Minibinder variants against a resolvase catalytic domain

The binder covers a surface of loops and short helical stretches on a resolvase/invertase-type recombinase catalytic domain-containing protein from Bacillota. This surface includes an arginine-bearing patch, a small neighbouring loop and a C-terminal tail rich in methionine, proline and phenylalanine. All structures and binding outcomes here are computed, not measured.

Target sequence: MNKKSAWIYCRIDAPEDIHGALKGQYERLETYASQMGFSVVGSSQDLGSGLHFDRPGLQAVLEAAKAESFQILLVDSVSRIGRDMAKTMNFIQTINGCRISIYSPMEGKIKLSDFIMPPFQLR

Starting sequence of the 93-residue binder: QINIKESDLTADEELDEFIEQLKKKHKKYLSDKQIKRIKDFIKKYMYEKDPSMKELFKKFYDFIATFGGDEIILRKIFKDGFNILWNLHARLQ

This is the structural model for those sequences.
């Protein structure tokens, strides 16, 4: 058995999940993990603003990462990590430093190089 | 810098506040027409249900490139504008 272990993280920017958006994210990510051959070993979620990164569900990701409990972080899109681009990039750098890769069904493998602006060219 | 804070404003009202900050910061280099084009772009894509941030990054780059002018200035405008788009798109997802 050499399946990579995965953690599912979900978040909505609302105080309650009255429309099932967290459940929807989880189900998409569970299906994606099955398709990719990942073994889901944990999950966490947050309700509320993505502006602050001290959220309990996101902190659970960091704790499990530091404990070397999983190899793949699954998010529905990179914006589920946070509303602040700079803080989100710092989080990605931290997670990659734990030898954890980040995937989204919509974005594929999420890399810091995806968000490096190339020089503008004359038109 | 564009100030991103917790707010009681609606997403559209937040956009208006962010765009005013963008206008003040770049007023020497952006016309009112260019500011409106940036606002319209962000408003359209902040509500998109499926676009990846990777794809939005590329679309916004191509859009800002059409403005022409100094590359260093365009890079600053791009960074500020995309931070606004990221923030509001992430709020609405």
């Amino acid at each position: 058995m050499n399946k990579k272990s995965a953690w599912i993280y979900c978040r909505i920017d609302a105080p309650e999940d009255i429309h099932g958006a967290l459940k929807g994210q989880y189900e998409r990510l569970e299906t994606y993990a099955s398709q990719m051959g990942f073994s889901v070993v944990g999950s966490s979620q947050d309700l509320g603003s993505g502006l602050h990164f001290d959220r309990p569900g996101l902190q659970a990701v960091l704790e499990a990462a530091k404990a070397e409990s999983f190899q793949i972080l699954l998010v529905d899109s990179v914006s589920r990590i946070g509303r602040d681009m700079a803080k989100t990039m710092n989080f990605i750098q931290t997670i990659n430093g734990c030898r954890i890769s980040i995937y989204s069904p919509m974005e594929g493998k999420i890399k810091l190089s995806d968000f490096i602006m190339p020089p503008f060219q004359l038109r | 810098q564009i100030n991103i804070k917790e707010s009681d404003l609606t997403a559209d009202e937040e956009l208006d506040e962010f765009i005013e900050q963008l206008k003040k910061k770049h007023k020497k280099y952006l016309s009112d027409k260019q500011i409106k084009r940036i606002k319209d772009f962000i408003k359209k894509y902040m509500y998109e249900k499926d676009p990846s941030m990777k794809e939005l990054f590329k679309k916004f780059y191509d859009f800002i490139a059409t403005f022409g002018g100094d590359e260093i200035i365009l890079r600053k405008i791009f960074k500020d504008g995309f931070n606004i788009l990221w923030n509001l798109h992430a709020r609405l997802q």

The binder meets the target mainly through helices 3 and 4. Every mutation is in the binder, and each variant is compared with the parent sequence, the best design up to that point.

1. Problem: What is the predicted binding outcome of E6R/Q93F? Solution: No meaningful shift. In a binder loop, Glu6 hydrogen-bonds to target Ser49 and rests against Leu51 and His52, whereas Arg6 finds no lasting partner. At the binder's C-terminus, Phe93 gains a backbone hydrogen bond to target Arg80, which Gln93 only grazes. Loss and gain may offset each other, and the parent sequence stays.

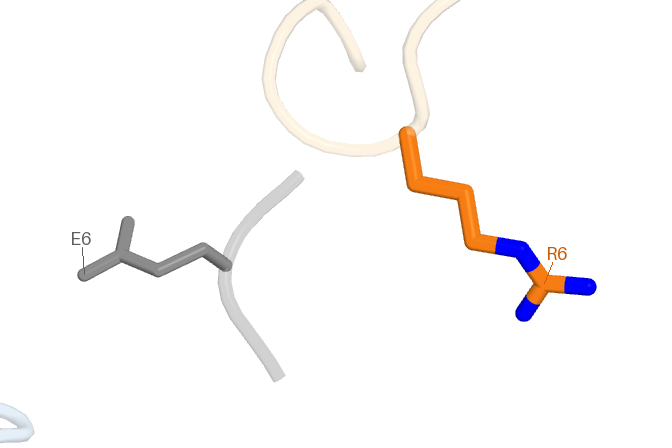
E6R, with the old binder laid onto the new pose, the old side chain gray and the new one orange; target residues, otherwise blue, are too distant to be drawn. The close-ups each come from a single predicted structure, whose polar contacts are dashed; the description keeps to bonds found in a majority of the models.

2. Problem: Is I4F/S52T predicted to make this a better binder? Solution: Yes, it is. Both positions lie in loops. Thr52 settles against target Met106 and Glu107, which Ser52 hardly reaches, plausibly because of its extra methyl group. Phe4 touches target Leu51 less than Ile4 does. The contacts point toward Thr52, but neither mutation is tested alone. Both are carried forward.

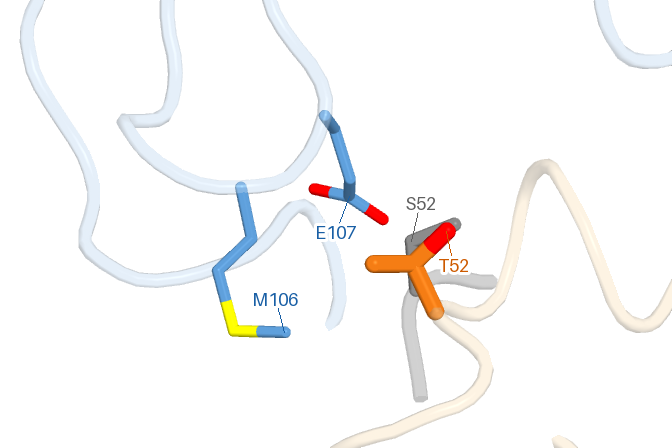
S52T beside target Met106 and Glu107.

3. Problem: What is the computed net effect on binding when the parent sequence takes E6R/F57L? Solution: A net loss. Phe57, in helix 3, lies against target Met85, Phe115, Ile116 and Met117, and the smaller leucine keeps only Phe115 and Met117. Arg6 gives up hydrogen bonds to target Ser49 and His52. Loosening both regions together may explain the result, and the pair is dropped.

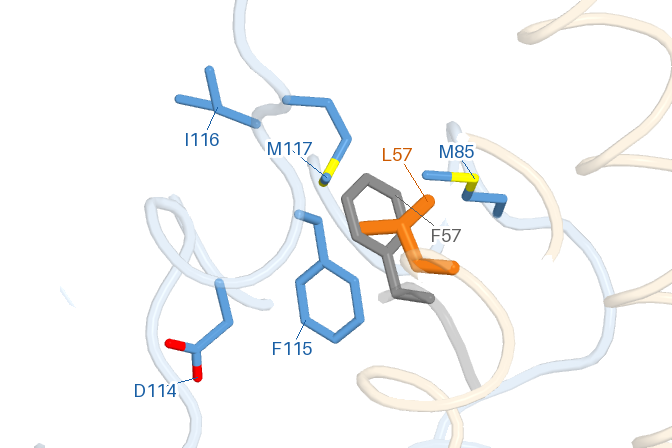
F57L among target Met85, Asp114, Phe115, Ile116 and Met117.

4. Problem: How can the modelled consequence of N83S/N87A be summarised? Solution: Enhanced binding. In helix 4, Ala87 loses asparagine's packing and side-chain hydrogen bonds with target Arg83, keeping the backbone bond. Binder position 83 only brushes target Met85 before and after. The contacts do not explain the gain, though alanine's preference for helices may help. Both mutations join the parent sequence.

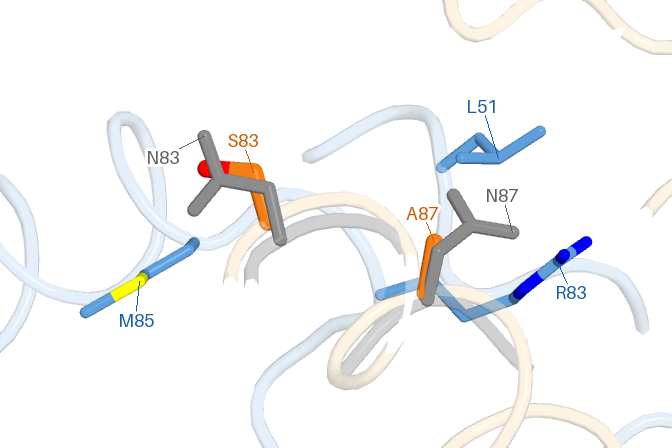
N83S/N87A with target Leu51, Arg83 and Met85.

5. Problem: What binding outcome is expected of D50I/A87Y? Solution: A reduction. Loop residue Ile50 sits more closely against target Met106 than aspartate does, and Tyr87 adds packing with target Leu51 and Arg83, while binder Glu6 slips off target His52. The added contact brings no benefit, perhaps because tyrosine crowds the site or the loop prefers aspartate. Neither mutation is kept.

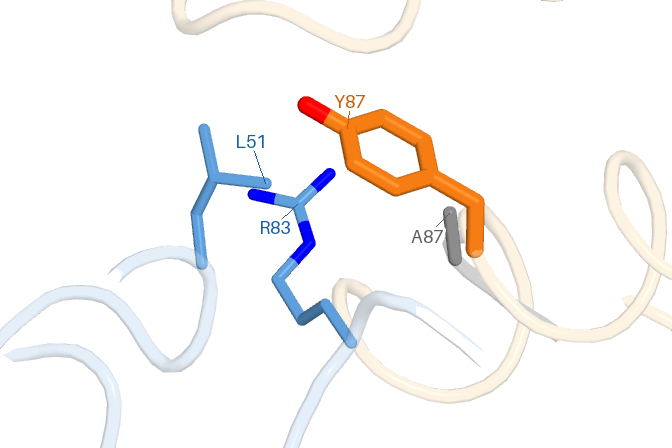
A87Y next to target Leu51 and Arg83.

6. Problem: Does E14N/Y61W give a better binder in the predictions? Solution: No, a worse one. In helix 1, neutral Asn14 cannot keep Glu14's salt bridge to target Arg83. In helix 3, Tyr61 contacts target Met117, Pro118 and Phe120 and hydrogen-bonds to the Pro119 backbone, but the bulkier tryptophan holds only Pro118. Binder Ile64 and Ala65 also leave target Phe120. Either mutation could be responsible, and both are discarded.

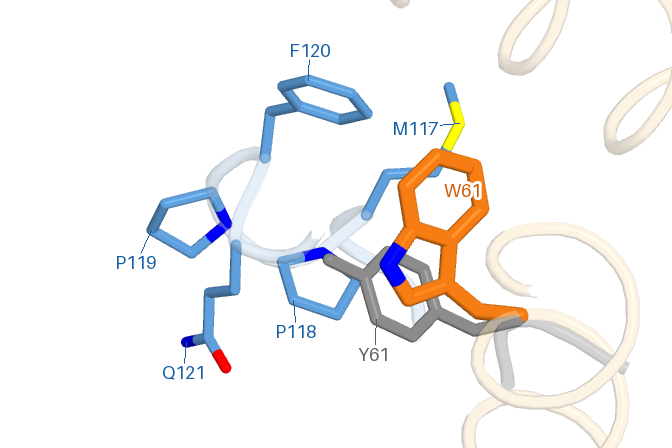
Y61W along target Met117, Pro118, Pro119, Phe120 and Gln121.

7. Problem: What net effect is predicted when the parent sequence is altered by F4S/E14N? Solution: A net loss in binding. Ser4 loses phenylalanine's faint contact with target Leu51 and Asp84, and Asn14 again breaks the bridge to target Arg83. Binder Glu6 pairs with that arginine instead but leaves target Ser49 and His52. The recurrence suggests that Glu14 matters, without isolating it. The parent sequence stands.

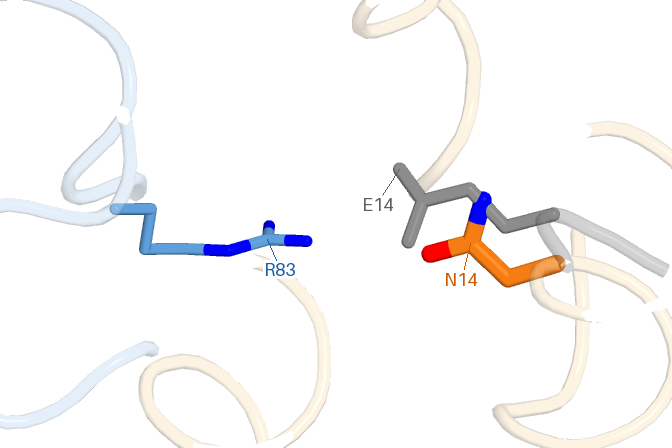
E14N near target Arg83.

8. Problem: What, in brief, is the computed consequence of F57R? Solution: Essentially unaltered binding. Arg57 stays against target Phe115 and trades the ring's packing with Ile116 and Met117 for hydrogen bonds to the Phe115 and Ile116 backbone. A long side chain with a hydrogen-bonding tip apparently compensates for the ring here. The mutation is not adopted.

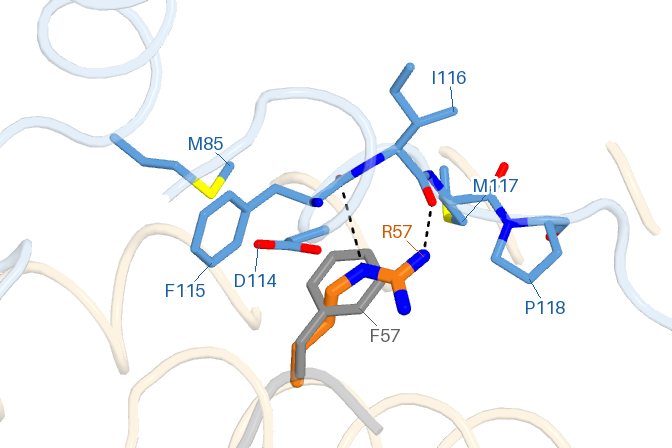
F57R with target Met85, Asp114, Phe115, Ile116, Met117 and Pro118.

9. Problem: What is the modelled binding outcome of E6I/K54F? Solution: No appreciable shift. Ile6 touches target Ser49 and His52 without glutamate's hydrogen bond. In helix 3, Phe54 remains against target Asp114 but loses lysine's salt bridge to it and hydrogen bonds to the target backbone at Glu107 and Lys109. These polar links seem replaceable, possibly helped by binder Phe4 settling on target Leu51. The parent sequence is retained.

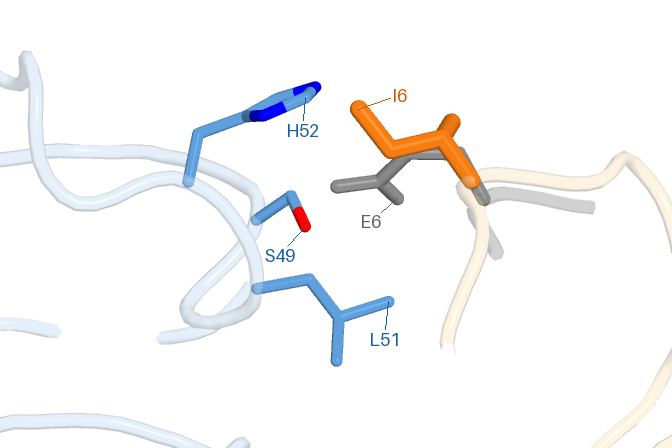
E6I beside target Ser49, Leu51 and His52.

10. Problem: Is P51K expected to improve the binder? Solution: Yes, it is. Neither proline nor lysine at this loop position makes a lasting contact with the target. Elsewhere, binder Lys54 loses its bond to the target Glu107 backbone, and binder Tyr61 leaves target Met117. The contacts offer no explanation, although altered loop flexibility or charge might. P51K is carried forward.

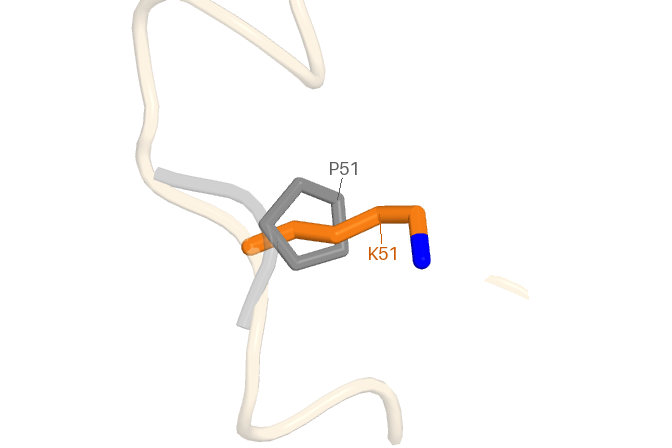
P51K, with no target residue near enough to be drawn.

11. Problem: What is the predicted net effect of E6D/G69P on binding? Solution: Little or none. The shorter Asp6 keeps the hydrogen bond to target Ser49 and exchanges packing with His52 for a hydrogen bond. Binder loop position 69 merely skims the target, at Leu122 as glycine and Arg123 as proline. A conservative swap and a peripheral one appear to be tolerated, but neither is kept.

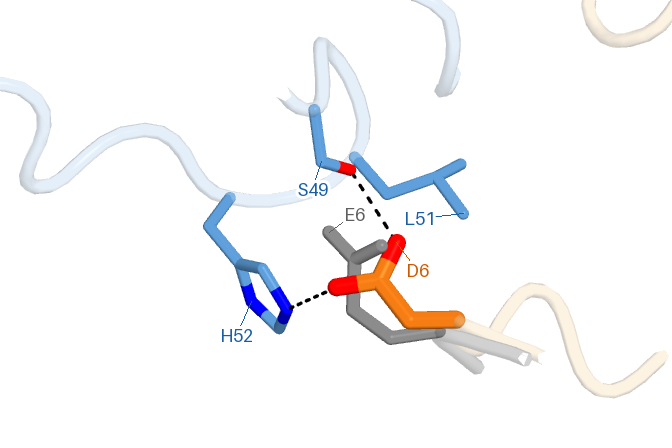
E6D near target Ser49, Leu51 and His52.

12. Problem: How is the expected consequence of A65M best summed up? Solution: Much the same binding. Ala65, in helix 3, touches target Phe120, whereas the longer methionine has no stable partner. Binder Tyr61 and Ile64 also lose that ring, but binder Ile72 reaches it, and binder Phe57 gains target Met85. The packing seems to rearrange at little cost, and the parent sequence stays.

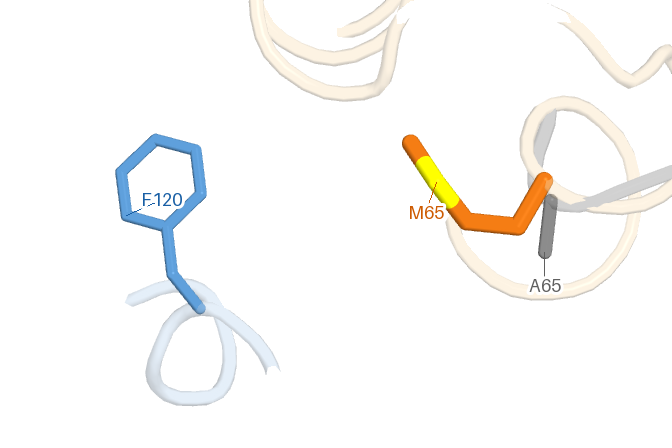
A65M with target Phe120.

13. Problem: What is the computed binding outcome of F57N/Y61K? Solution: A reduction. Asn57 hydrogen-bonds to the target Phe115 backbone but loses Ile116 and Met117. Lys61 lies along target Met117, Pro118 and Phe120 without tyrosine's bond to Pro119, and binder Ile64 and Glu71 lose contacts with the tail. Removing both aromatic rings probably leaves this nonpolar stretch poorly supported. The pair is set aside.

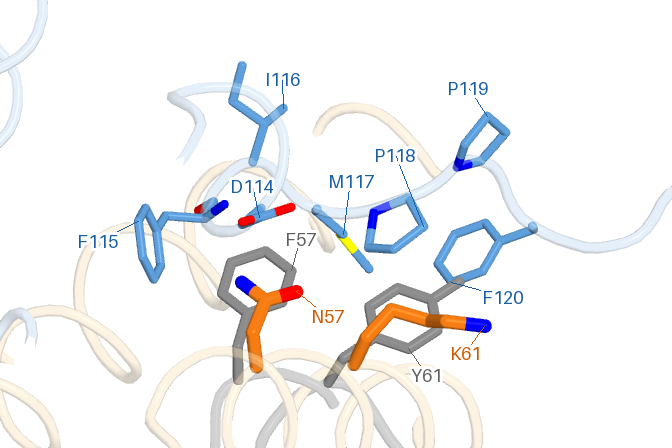
F57N/Y61K along target residues Asp114 through Phe120.

14. Problem: Does Y61F/E71I make a better binder, as modelled? Solution: No, it is about the same. Phe61 contacts target Met117, Pro118 and Phe120 but cannot hydrogen-bond to Pro119. In helix 4, Ile71 stays on target Phe120, loses glutamate's bond to its backbone and swaps contact with Pro119 for Leu122. Nonpolar packing may make up for the missing bonds. Neither mutation is adopted.

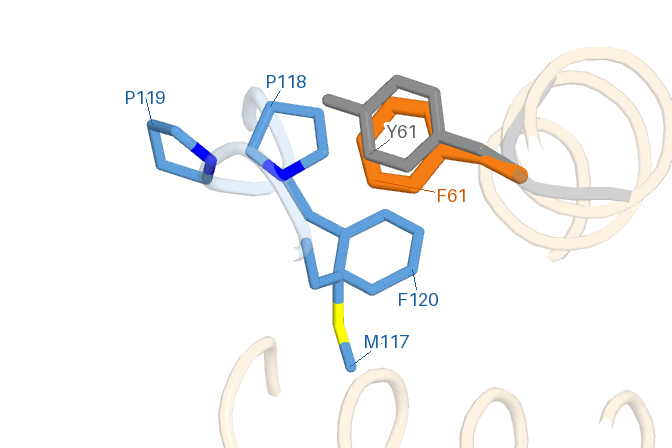
Y61F beside target Met117, Pro118, Pro119 and Phe120.

15. Problem: What net effect is computed when the parent sequence receives E14L/R75E? Solution: A large net loss in binding. Leu14 forfeits the salt bridge to target Arg83. In helix 4, Arg75 lies against target Met117 and Phe120 and hydrogen-bonds to the Pro118 backbone, while Glu75, shorter and unable to donate that bond, keeps only Met117. Disturbing two separate anchors may account for the size of the loss. Both mutations are dropped.

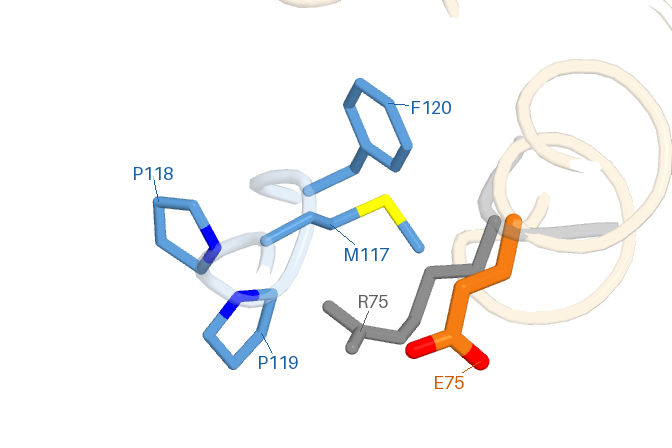
R75E with target Met117, Pro118, Pro119 and Phe120.

16. Problem: What, in short, is the predicted consequence of A87E/A90Y? Solution: Greatly reduced binding. Glu87 gains a salt bridge to target Arg83. Tyr90, replacing a helix 4 alanine tucked against target Ser79 and Arg83, adds packing with Arg11 and Arg80 and a hydrogen bond to Arg11. Binder Arg91, however, moves off target Arg83. The new contacts do not explain the loss, but larger side chains may keep the helix from seating closely. The parent sequence stands.

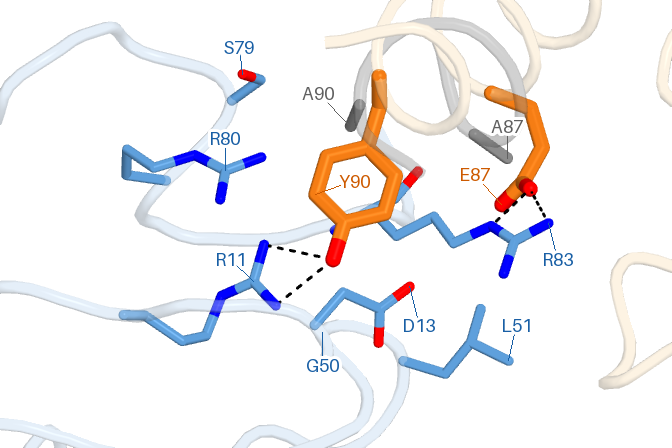
A87E/A90Y among target Arg11, Asp13, Gly50, Leu51, Ser79, Arg80 and Arg83.

17. Problem: What binding outcome is predicted for Y61F alone? Solution: No meaningful shift. Phe61 preserves the ring's packing against target Pro118 and Phe120 and loses the hydrogen bond to the Pro119 backbone. Since only the hydroxyl is removed, that bond appears to contribute little. The parent sequence keeps Tyr61.

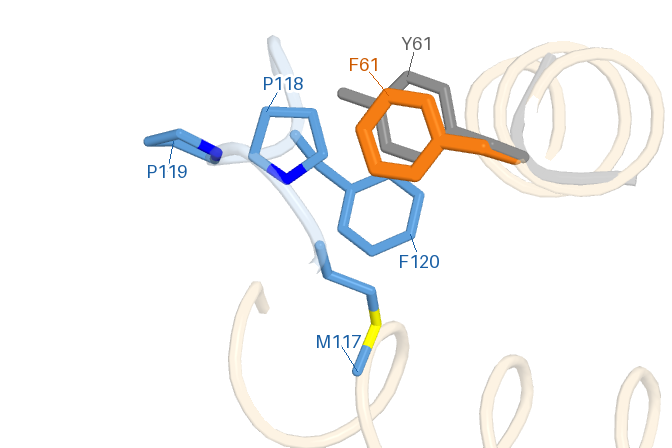
Y61F alongside target Met117, Pro118, Pro119 and Phe120.

The best design overall carries I4F/P51K/S52T/N83S/N87A. It is predicted to bind far better than the starting sequence, and its interface is modelled with confidence.

Final sequence: QINFKESDLTADEELDEFIEQLKKKHKKYLSDKQIKRIKDFIKKYMYEKDKTMKELFKKFYDFIATFGGDEIILRKIFKDGFSILWALHARLQ

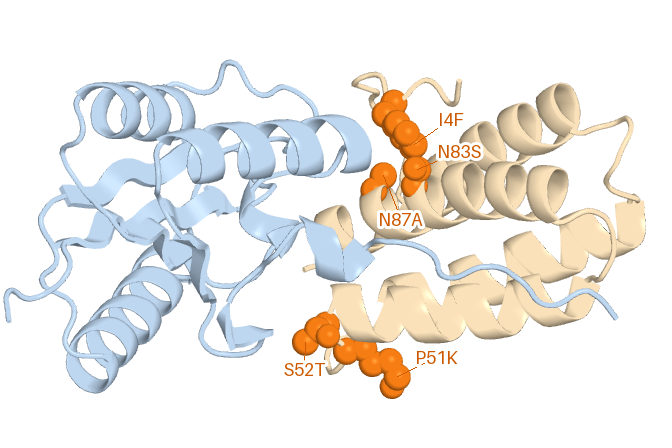
The whole final complex, with the target pale blue, the binder pale orange and side chains that differ from the start as orange spheres.

The predictions favor a binder that gives the target's tail, from Phe115 to Phe120, a largely nonpolar bed, formed here by binder Phe57, Tyr61, Ile64, Ala65, Leu74 and Phe78, together with Glu71 and Arg75. Position 61 accepts tyrosine or phenylalanine, and position 57 phenylalanine or arginine. Binder Phe82 and Trp86 cover the area around target Met85, though neither is varied.

Around target Arg83, the favored designs have an acidic Glu14 and small side chains at binder positions 87 and 90. They also carry Phe4, Thr52 and Ser83, although all these preferences rest on paired mutations. Only Lys51 improves the prediction on its own, and it does so without a lasting target contact. Binder positions 6 and 54 appear more forgiving.

The predictions argue against removing Glu14's charge, reversing Arg75's, enlarging Ala87 and Ala90, placing tryptophan at position 61, or replacing both rings at 57 and 61 with polar side chains, again on the evidence of paired mutations. On this surface, added contacts alone do not ensure better predicted binding.